# Fitting a helical minibinder to the loops of a Bet v I family protein

A surface rich in glycine and proline offers a binder few side chains to grip. Recognition has to draw on close packing against loops, hydrogen bonds to exposed backbone and whatever charged groups lie nearby. Such is the site considered here, on a Bet v I/Major latex protein domain-containing protein from Selaginella moellendorffii.

The target sequence, possibly one domain of the protein: MVAGSVATELQIKVPLERVWKAIKDSNNMFPKALPDAFTSVQTVEGDGKVGSVRLVHFGPGTYAKEKLESLDESNHSVVLSTIEGGPIGSLFSSQTATISLKPVEDSGTKVTWSIAYDSLVEDPPLDRMKGNAEKIMRGVEAYLLSNKDYTE

The starting minibinder, 76 residues long: MSEEEREELRDFIRKFYKESEEDGDDDEALEELREILRRFVKSEEEYEEIVEFFERRRGEDLFMPVVALISYLLNQ

Predicted structure:
Amino acid sequence: MVAGSVATELQIKVPLERVWKAIKDSNNMFPKALPDAFTSVQTVEGDGKVGSVRLVHFGPGTYAKEKLESLDESNHSVVLSTIEGGPIGSLFSSQTATISLKPVEDSGTKVTWSIAYDSLVEDPPLDRMKGNAEKIMRGVEAYLLSNKDYTE
Amino acid sequence: MSEEEREELRDFIRKFYKESEEDGDDDEALEELREILRRFVKSEEEYEEIVEFFERRRGEDLFMPVVALISYLLNQ
Repeated sequence: MVAGSVATELQIKVPLERVWKAIKDSNNMFPKALPDAFTSVQTVEGDGKVGSVRLVHFGPGTYAKEKLESLDESNHSVVLSTIEGGPIGSLFSSQTATISLKPVEDSGTKVTWSIAYDSLVEDPPLDRMKGNAEKIMRGVEAYLLSNKDYTE
Repeated sequence: MSEEEREELRDFIRKFYKESEEDGDDDEALEELREILRRFVKSEEEYEEIVEFFERRRGEDLFMPVVALISYLLNQ
């Protein structure tokens, strides 16, 4: 197994606090923003706070269980580990994602999405993982720009 | 599932990952996936649901859904 990490960074045209509210409500937000990618997202263990586990469904036989490892209000950072499904067992023996937000001028947000992993394969698909993260955040951007959710 | 079968599924992911990078031949990979599903999914109903899901989404980047599906089979 080979430990590693990959990160991508993008700017979206939505104010930081609105993006942060949306990310904290991602169980409801992701199925609305990307209905073709997320069939459902539901907390299945715990109360939705740190330590909770959520079940993310992408379609028949395609799911991930993710544990909320930390939520940092001061730094607008969230850490989720995949404990079952997703790439676990096929690509990785462990995976942890961190999403961090910083404000940019003109009321935008810089999003950094990083993934730390222990790989079961020699050359994990880093560009595809970065592209997937970018695709998700572009979908979130489009949703927020065309809707009024999370404006308060 | 035997350990040999588990390695076969991991080998498929390595091959699928490599073939997807080389562009334009998802049809061969998806056909191999269908053969894998026939071998490892016991329910005909589940098999048809999964195949229909991937057929409905042809033309999309299906790499991560395939990765998740193989992980699901490995957890059976």

Binder helix 4 lies across two stretches of the target, Phe58 to Tyr63 and Gly85 to Leu91. Helix 3 flanks the first, while helix 1 meets the second and reaches target Val121 to Pro125.

All structures and binding effects are computed with a model, and none is measured. Each design mutates the best binder so far, called the parent, and is compared with it.

## F53L and L74N

Binder Phe53, in helix 3, rests on target Phe58, Gly59 and Pro60, and binder Leu74, in helix 4, on target Gly89 and Ser90. With leucine and asparagine in their places, the design ranks far lower. The model cannot place it reliably, so no new contacts can be read. Losing either the aromatic face or the nonpolar cover on the loop could be responsible.

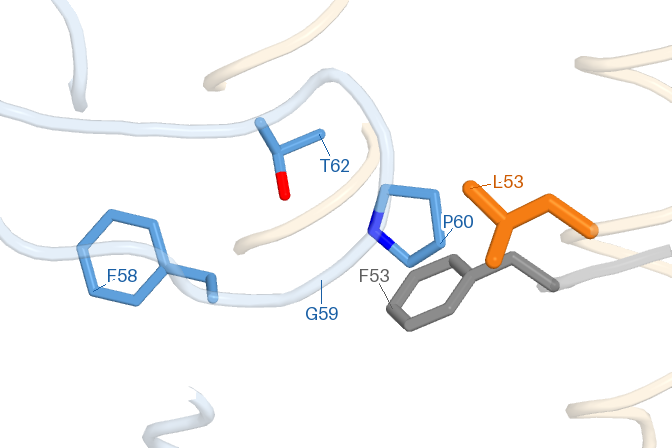
F53L beside target Phe58, Gly59 and Pro60, with the old side chain gray, the new one orange and target residues blue. The close-ups each come from a single predicted structure, whose polar contacts are dashed; the discussion ignores those that don't recur across predictions.

## E49D and A68L

Binder Glu49, in helix 3, touches target Pro60, while Ala68, in helix 4, sits against target Phe58, Thr62 and Gly86. The pair of mutations is expected to reduce affinity sharply. Both new residues keep those partners, but binder Val67 and Ile70 lose their contacts with target Ser90. The branched leucine may nudge helix 4 out of position, though its effect is not isolated.

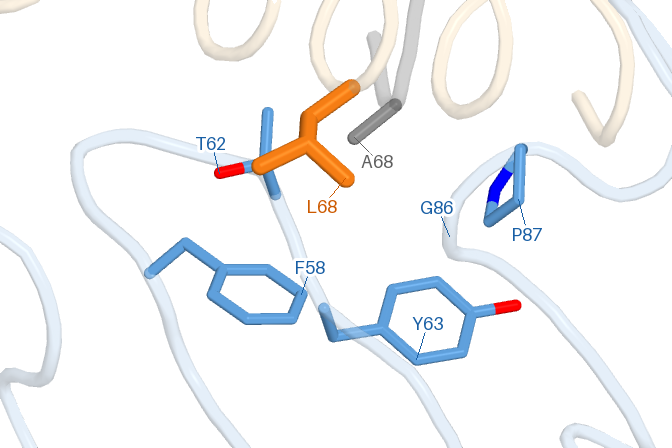
A68L among target Phe58, Thr62 and Gly86.

## D61N and A68L

The same Ala68 mutation now accompanies neutralization of Asp61, a binder loop residue that forms a salt bridge with target Arg128. By the model, this design is far less likely to bind. It has no dependable docked structure, but a second large drop casts suspicion on the shared leucine.

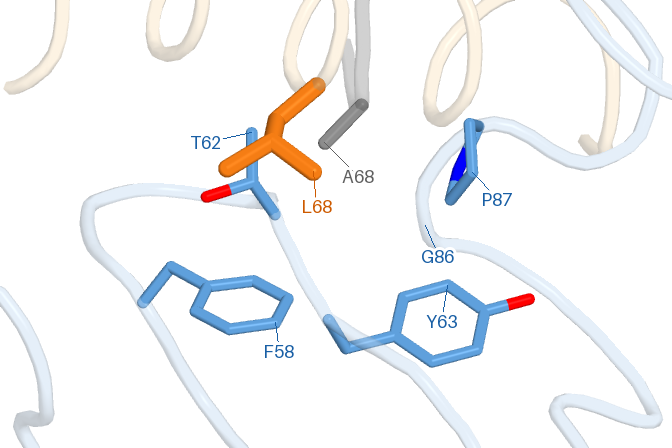
A68L with target Phe58, Thr62, Tyr63, Gly86 and Pro87.

## P65Y, V67A and A68M

In binder helix 4, Pro65 grazes target Thr62, Val67 contacts target Pro87, Ser90 and Leu91, and Ala68 faces target Phe58, Thr62 and Gly86. The triple mutation is expected to enhance affinity, and the design becomes the parent.

Met68 keeps alanine's partners, Ala67 retains target Leu91 and a backbone hydrogen bond to Ser90, and Tyr65 makes only glancing contacts. Binder Tyr17 and Ser20 also engage target Arg128. Flexible, unbranched methionine may fit where leucine does not, perhaps helped by a smaller neighbor, but the credit belongs to the set.

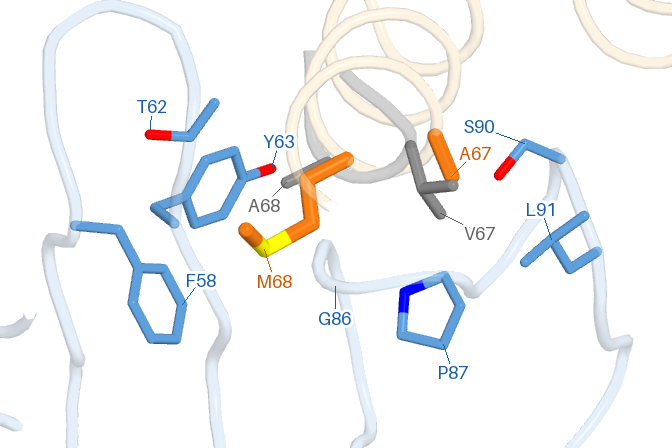
A68M and V67A against target Phe58, Thr62, Gly86, Ser90 and Leu91.

## M68H, L69S and L74Y

Along binder helix 4, Met68 meets target Phe58, Thr62 and Gly86, Leu69 covers target Gly61, and Leu74 covers target Gly89. These mutations are predicted to be very harmful. His68 adds target Pro87 and Tyr74 keeps its partner, but Ser69 hardly reaches the target, and binder Phe53 leaves target Phe58. Polar side chains may be poor substitutes for nonpolar packing here.

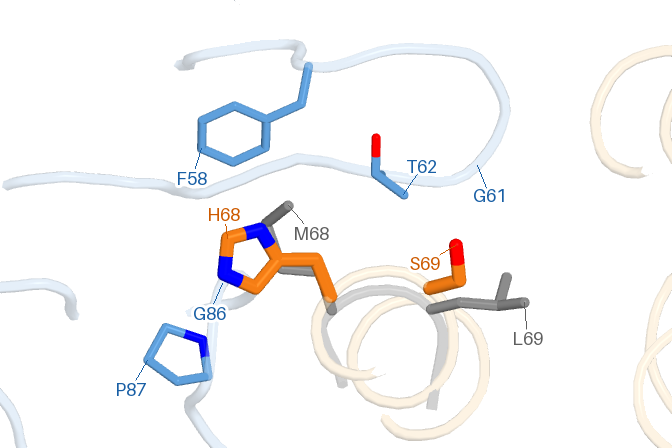
M68H and L69S near target Phe58, Gly61, Thr62 and Pro87.

## R10F, E49D and A67G

Binder Arg10, in helix 1, skims target Gly89, and binder Glu49 touches target Pro60. Binder Ala67 lies on target Leu91 and bonds to Ser90. The design ranks lower than the parent. Phe10 gains target Ser90 and Asp49 keeps its contact, but Gly67 retains only the backbone hydrogen bond. Glycine removes a packing methyl group and tends to loosen helices, a plausible part of the cost.

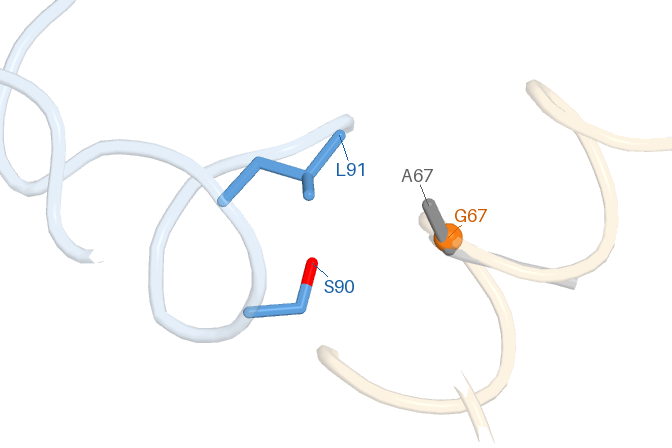
A67G beside target Ser90 and Leu91.

## R57K and N75R

Binder Arg57, in helix 3, donates a hydrogen bond to the backbone of target Asp36. Asn75, at the end of helix 4, bonds to target Tyr63 and Glu84. The mutations are predicted to be helpful, and both are carried forward. Lys57 preserves the backbone bond, while Arg75 keeps the bond to Tyr63 and lies against both its partners. A long, positive side chain beside a ring and a carboxylate may explain the gain, although K57 could contribute.

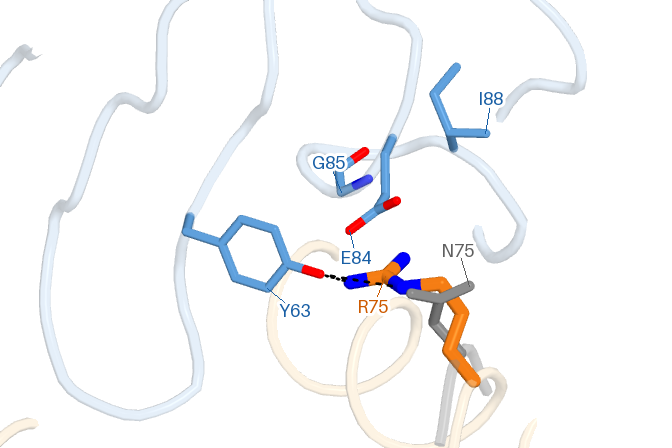
N75R next to target Tyr63 and Glu84.

## M64F and L69E

In helix 4, binder Met64 touches target Arg128 and binder Leu69 covers target Gly61. A large loss of affinity is expected. Phe64 spreads over target Leu91, Pro125, Arg128, Met129 and Asn132, whereas Glu69 only brushes the target's Pro60 loop. The ring may crowd its surroundings, or the carboxylate may lose water without finding a partner.

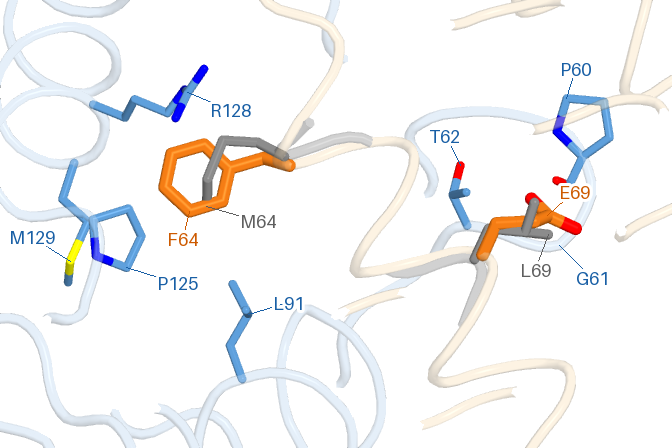
M64F and L69E with target Pro60, Gly61, Leu91, Arg128 and Met129.

## D61E and Y65W

Binder Asp61 pairs with target Arg128, and binder Tyr65 lightly touches target Ala37, Phe58 and Thr62. Enlarging both gives a design that ranks far lower. Glu61 switches its salt bridge to target Lys135, Trp65 settles on target Thr62, and binder Tyr17 loses target Asp123 and Arg128. The added bulk may disturb the seating of helix 1.

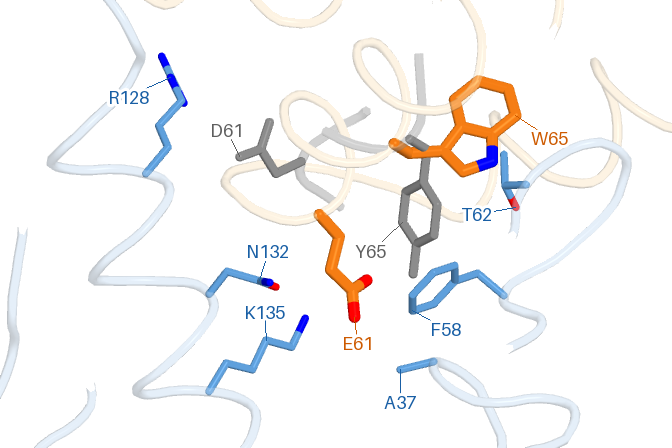
Y65W and D61E near target Thr62, Arg128 and Lys135.

## D61Y and L69R

Again the binder's Asp61, partner of target Arg128, is replaced, now with Leu69, which covers target Gly61. The model makes this design less likely to bind. Tyr61 turns to target Ala37 and Asn132, and Arg69 bonds to the backbone of target Pro60. These gains apparently fail to offset the losses, which again include binder Tyr17's hold on target Asp123 and Arg128.

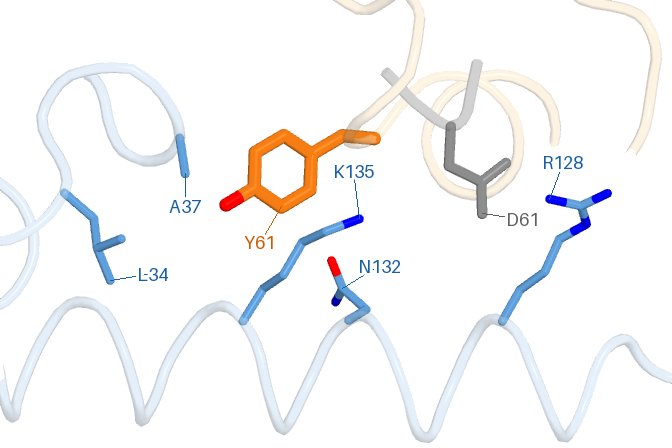
D61Y among target Ala37, Arg128 and Asn132.

## Y17Q and F63L

Two binder rings share a patch: Tyr17, in helix 1, contacts target Asp123, Pro125 and Arg128, and Phe63, in helix 4, contacts target Leu91, Pro125 and Arg128. The design ranks higher and becomes the parent.

Gln17 maintains the hydrogen bond to the Asp123 backbone and the Pro125 contact, and Leu63 stays on Pro125 and Arg128. Binder Ile13 now reaches target Ser90 and Leu91, and binder Arg14 reaches target Val121. Together, the smaller side chains may let helix 1 settle closer.

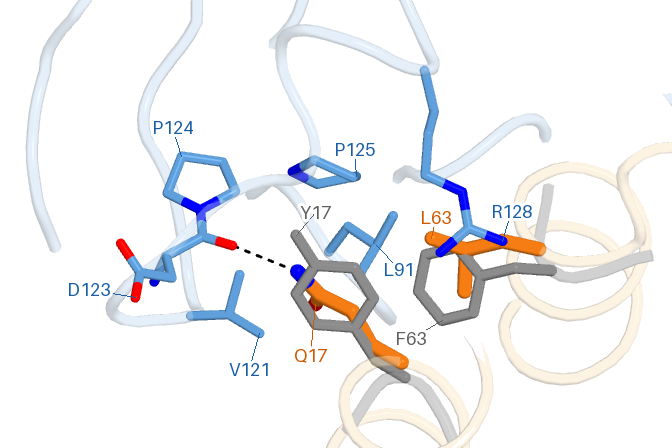
Y17Q and F63L facing target Leu91, Asp123, Pro125 and Arg128.

## D61A and S71N

Binder Asp61 holds its salt bridge to target Arg128, and Ser71, in helix 4, bonds to the backbone of target Ile88. Replacing them is predicted to be roughly harmless. Both interactions vanish, but the binder shifts, its Gln17 finding target Ser90 and Val121 and its Ser20 finding target Asp123. These contacts may compensate, so the salt bridge does not appear essential. The parent is retained.

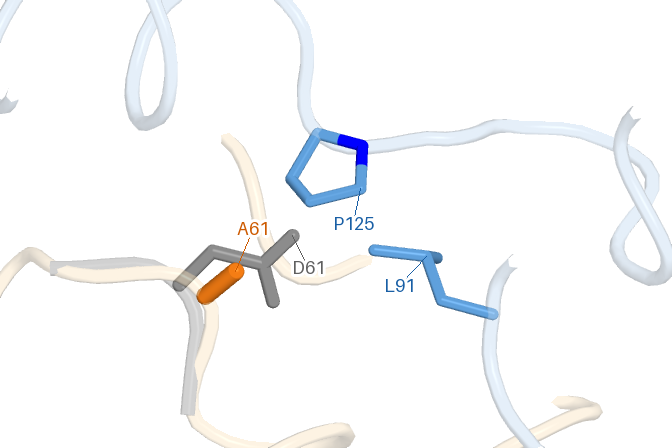
D61A near target Leu91 and Pro125, with the old binder laid onto the new pose.

## M68R and R75N

Binder Met68 lies against target Phe58, Thr62 and Gly86. Binder Arg75 bonds to target Tyr63 and, in this parent, forms a salt bridge with target Glu84. The mutations are expected to reduce affinity. Arg68 keeps methionine's partners, while Asn75 keeps only the Tyr63 bond. Either a partly buried charge or the missing salt bridge could be the cause.

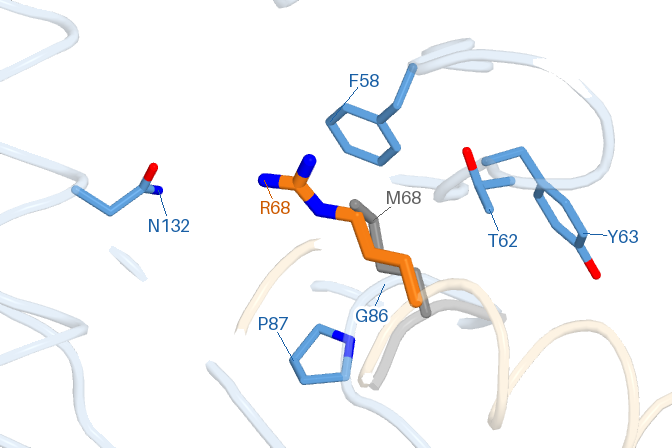
M68R among target Phe58, Thr62 and Gly86.

## E60Q and R75I

Each mutation removes one half of a salt bridge: binder loop residue Glu60 pairs with target Lys135, and binder Arg75 with target Glu84. The design ranks about level with the parent, which stays. Gln60 bonds to target Asp36, Ile75 leans on Glu84, and binder Lys57 and Ser71 gain polar contacts. The two charge pairs seem replaceable when other interactions form.

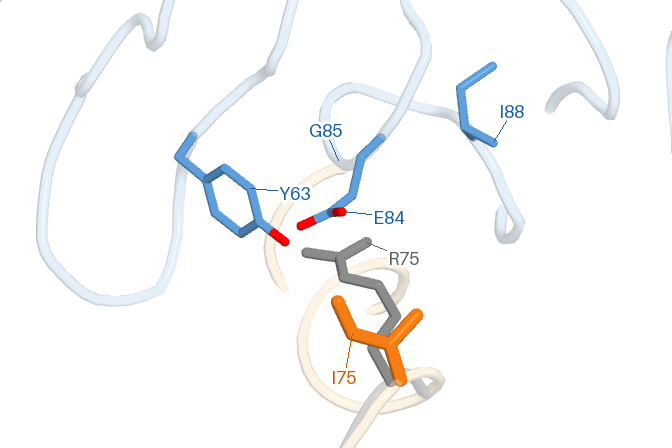
R75I beside target Tyr63 and Glu84.

## I13L and M68P

Binder Ile13 rests on target Ser90 and Leu91, and binder Met68 on target Phe58, Thr62 and Gly86. The pair is predicted to be harmful. Leu13 keeps both contacts, but Pro68 loses Phe58, and binder Met64 moves from target Pro87 and Leu91 toward Met129. Proline lacks a backbone NH and may distort helix 4.

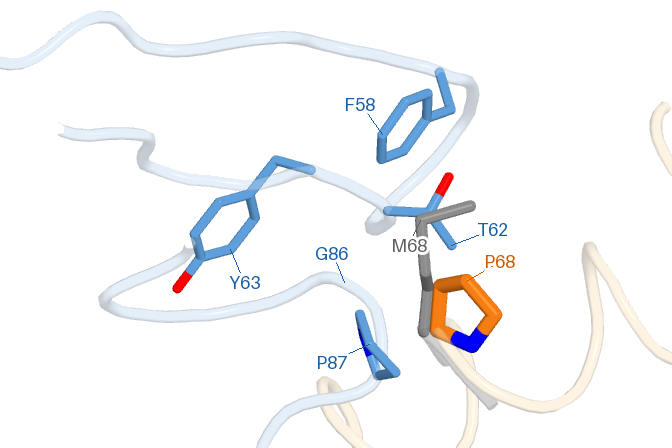
M68P near target Phe58, Thr62 and Gly86.

## E21D and L69V

Binder Glu21, in helix 1, grazes target Arg128, and binder Leu69 now only skims target Gly61 and Thr62. Shortening both lowers the ranking. Asp21 gains a salt bridge to Arg128 and Val69 remains in light contact, so the contacts do not explain the result. Valine's weaker preference for helices is one possibility.

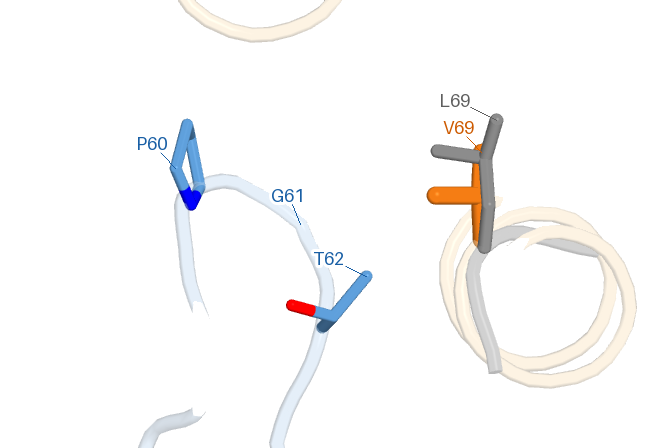
L69V beside target Pro60, Gly61 and Thr62.

## E32D, M68A and R75N

Binder Glu32, in helix 2, has no lasting target contact. Binder Met68 meets target Phe58, Thr62 and Gly86, and binder Arg75 meets target Tyr63 and Glu84. Little change in affinity is expected, and the parent stands. Ala68 loses Phe58 and Asn75 nearly disengages, but binder Ile50 and Leu69 close on target Gly61. Since R75N is tolerated here, the earlier drop with M68R probably owes more to arginine at 68.

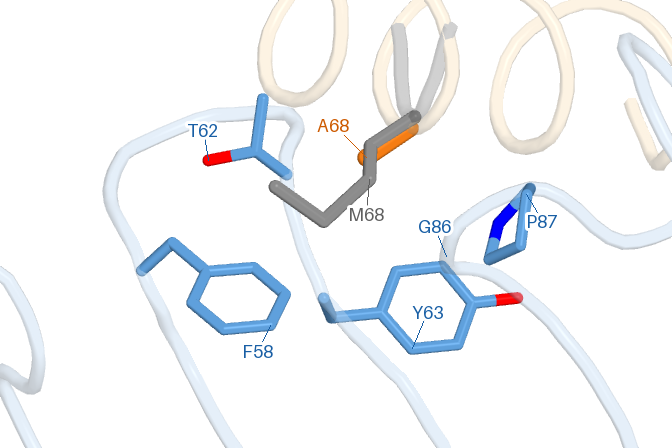
M68A with target Phe58, Thr62 and Gly86.

## I70F and R75E

Binder Ile70, in helix 4, sits on target Ser90, while binder Arg75 engages target Tyr63 and Glu84. This design is much less likely to bind, by the model. Neither new side chain holds a steady target contact. Glu84 may repel the new glutamate, and phenylalanine may not fit isoleucine's space; the two effects cannot be separated.

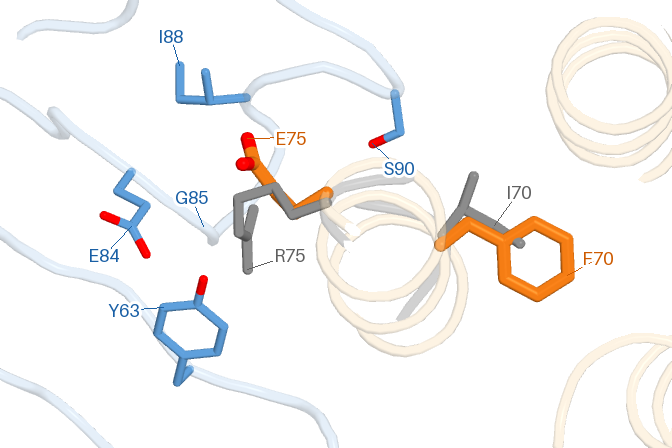
R75E and I70F near target Tyr63, Glu84 and Ser90.

## The resulting binder

The best design is the one that introduces Y17Q and F63L, and it also carries R57K, P65Y, V67A, A68M and N75R. It ranks far higher than the start, and its interface is predicted with confidence.

Its sequence: MSEEEREELRDFIRKFQKESEEDGDDDEALEELREILRRFVKSEEEYEEIVEFFERKRGEDLLMYVAMLISYLLRQ

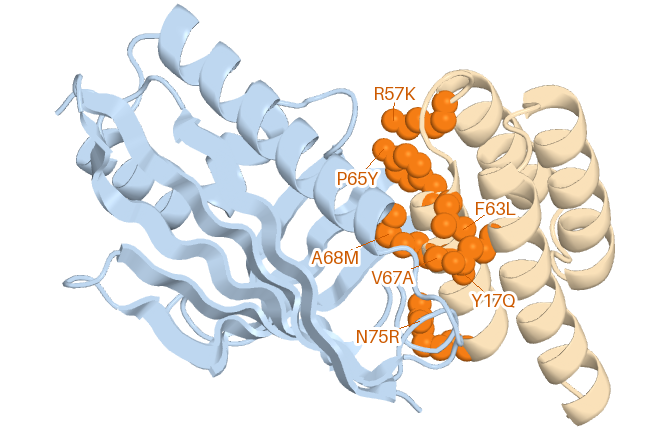
The final complex, with the target pale blue, the binder pale orange and side chains that differ from the start as orange spheres.

## What this target wants from a binder

The predictions favor a regular helix 4 fitted closely to the target's loops, although grouped mutations make each preference an inference. Binder position 68, facing target Phe58, Thr62 and Gly86, accepts methionine or alanine; designs with leucine, histidine, arginine or proline there rank lower. Binder Ala67 and Ile70 suit the target's Ser90 region, and binder Phe53 supplies a flat face for target Phe58 to Pro60. Every design replacing binder Leu69 ranks lower, despite its modest contacts.

Near target Pro125, the model prefers binder Gln17 and Leu63 to two aromatic rings, with Ile13 and Arg14 adding packing from helix 1. Binder Lys57 and Arg75 are favored together, the first bonding to target backbone at Asp36 and the second meeting target Tyr63 and Glu84. Salt bridges from binder positions 60, 61 and 75 can be traded for other contacts.

The predictions argue against glycine at binder position 67, an acid at 75, and added bulk such as Glu61, Tyr61, Phe64, Trp65 or Phe70. They favor side chains that let the helices lie snugly on the loops over those that simply touch more of the target.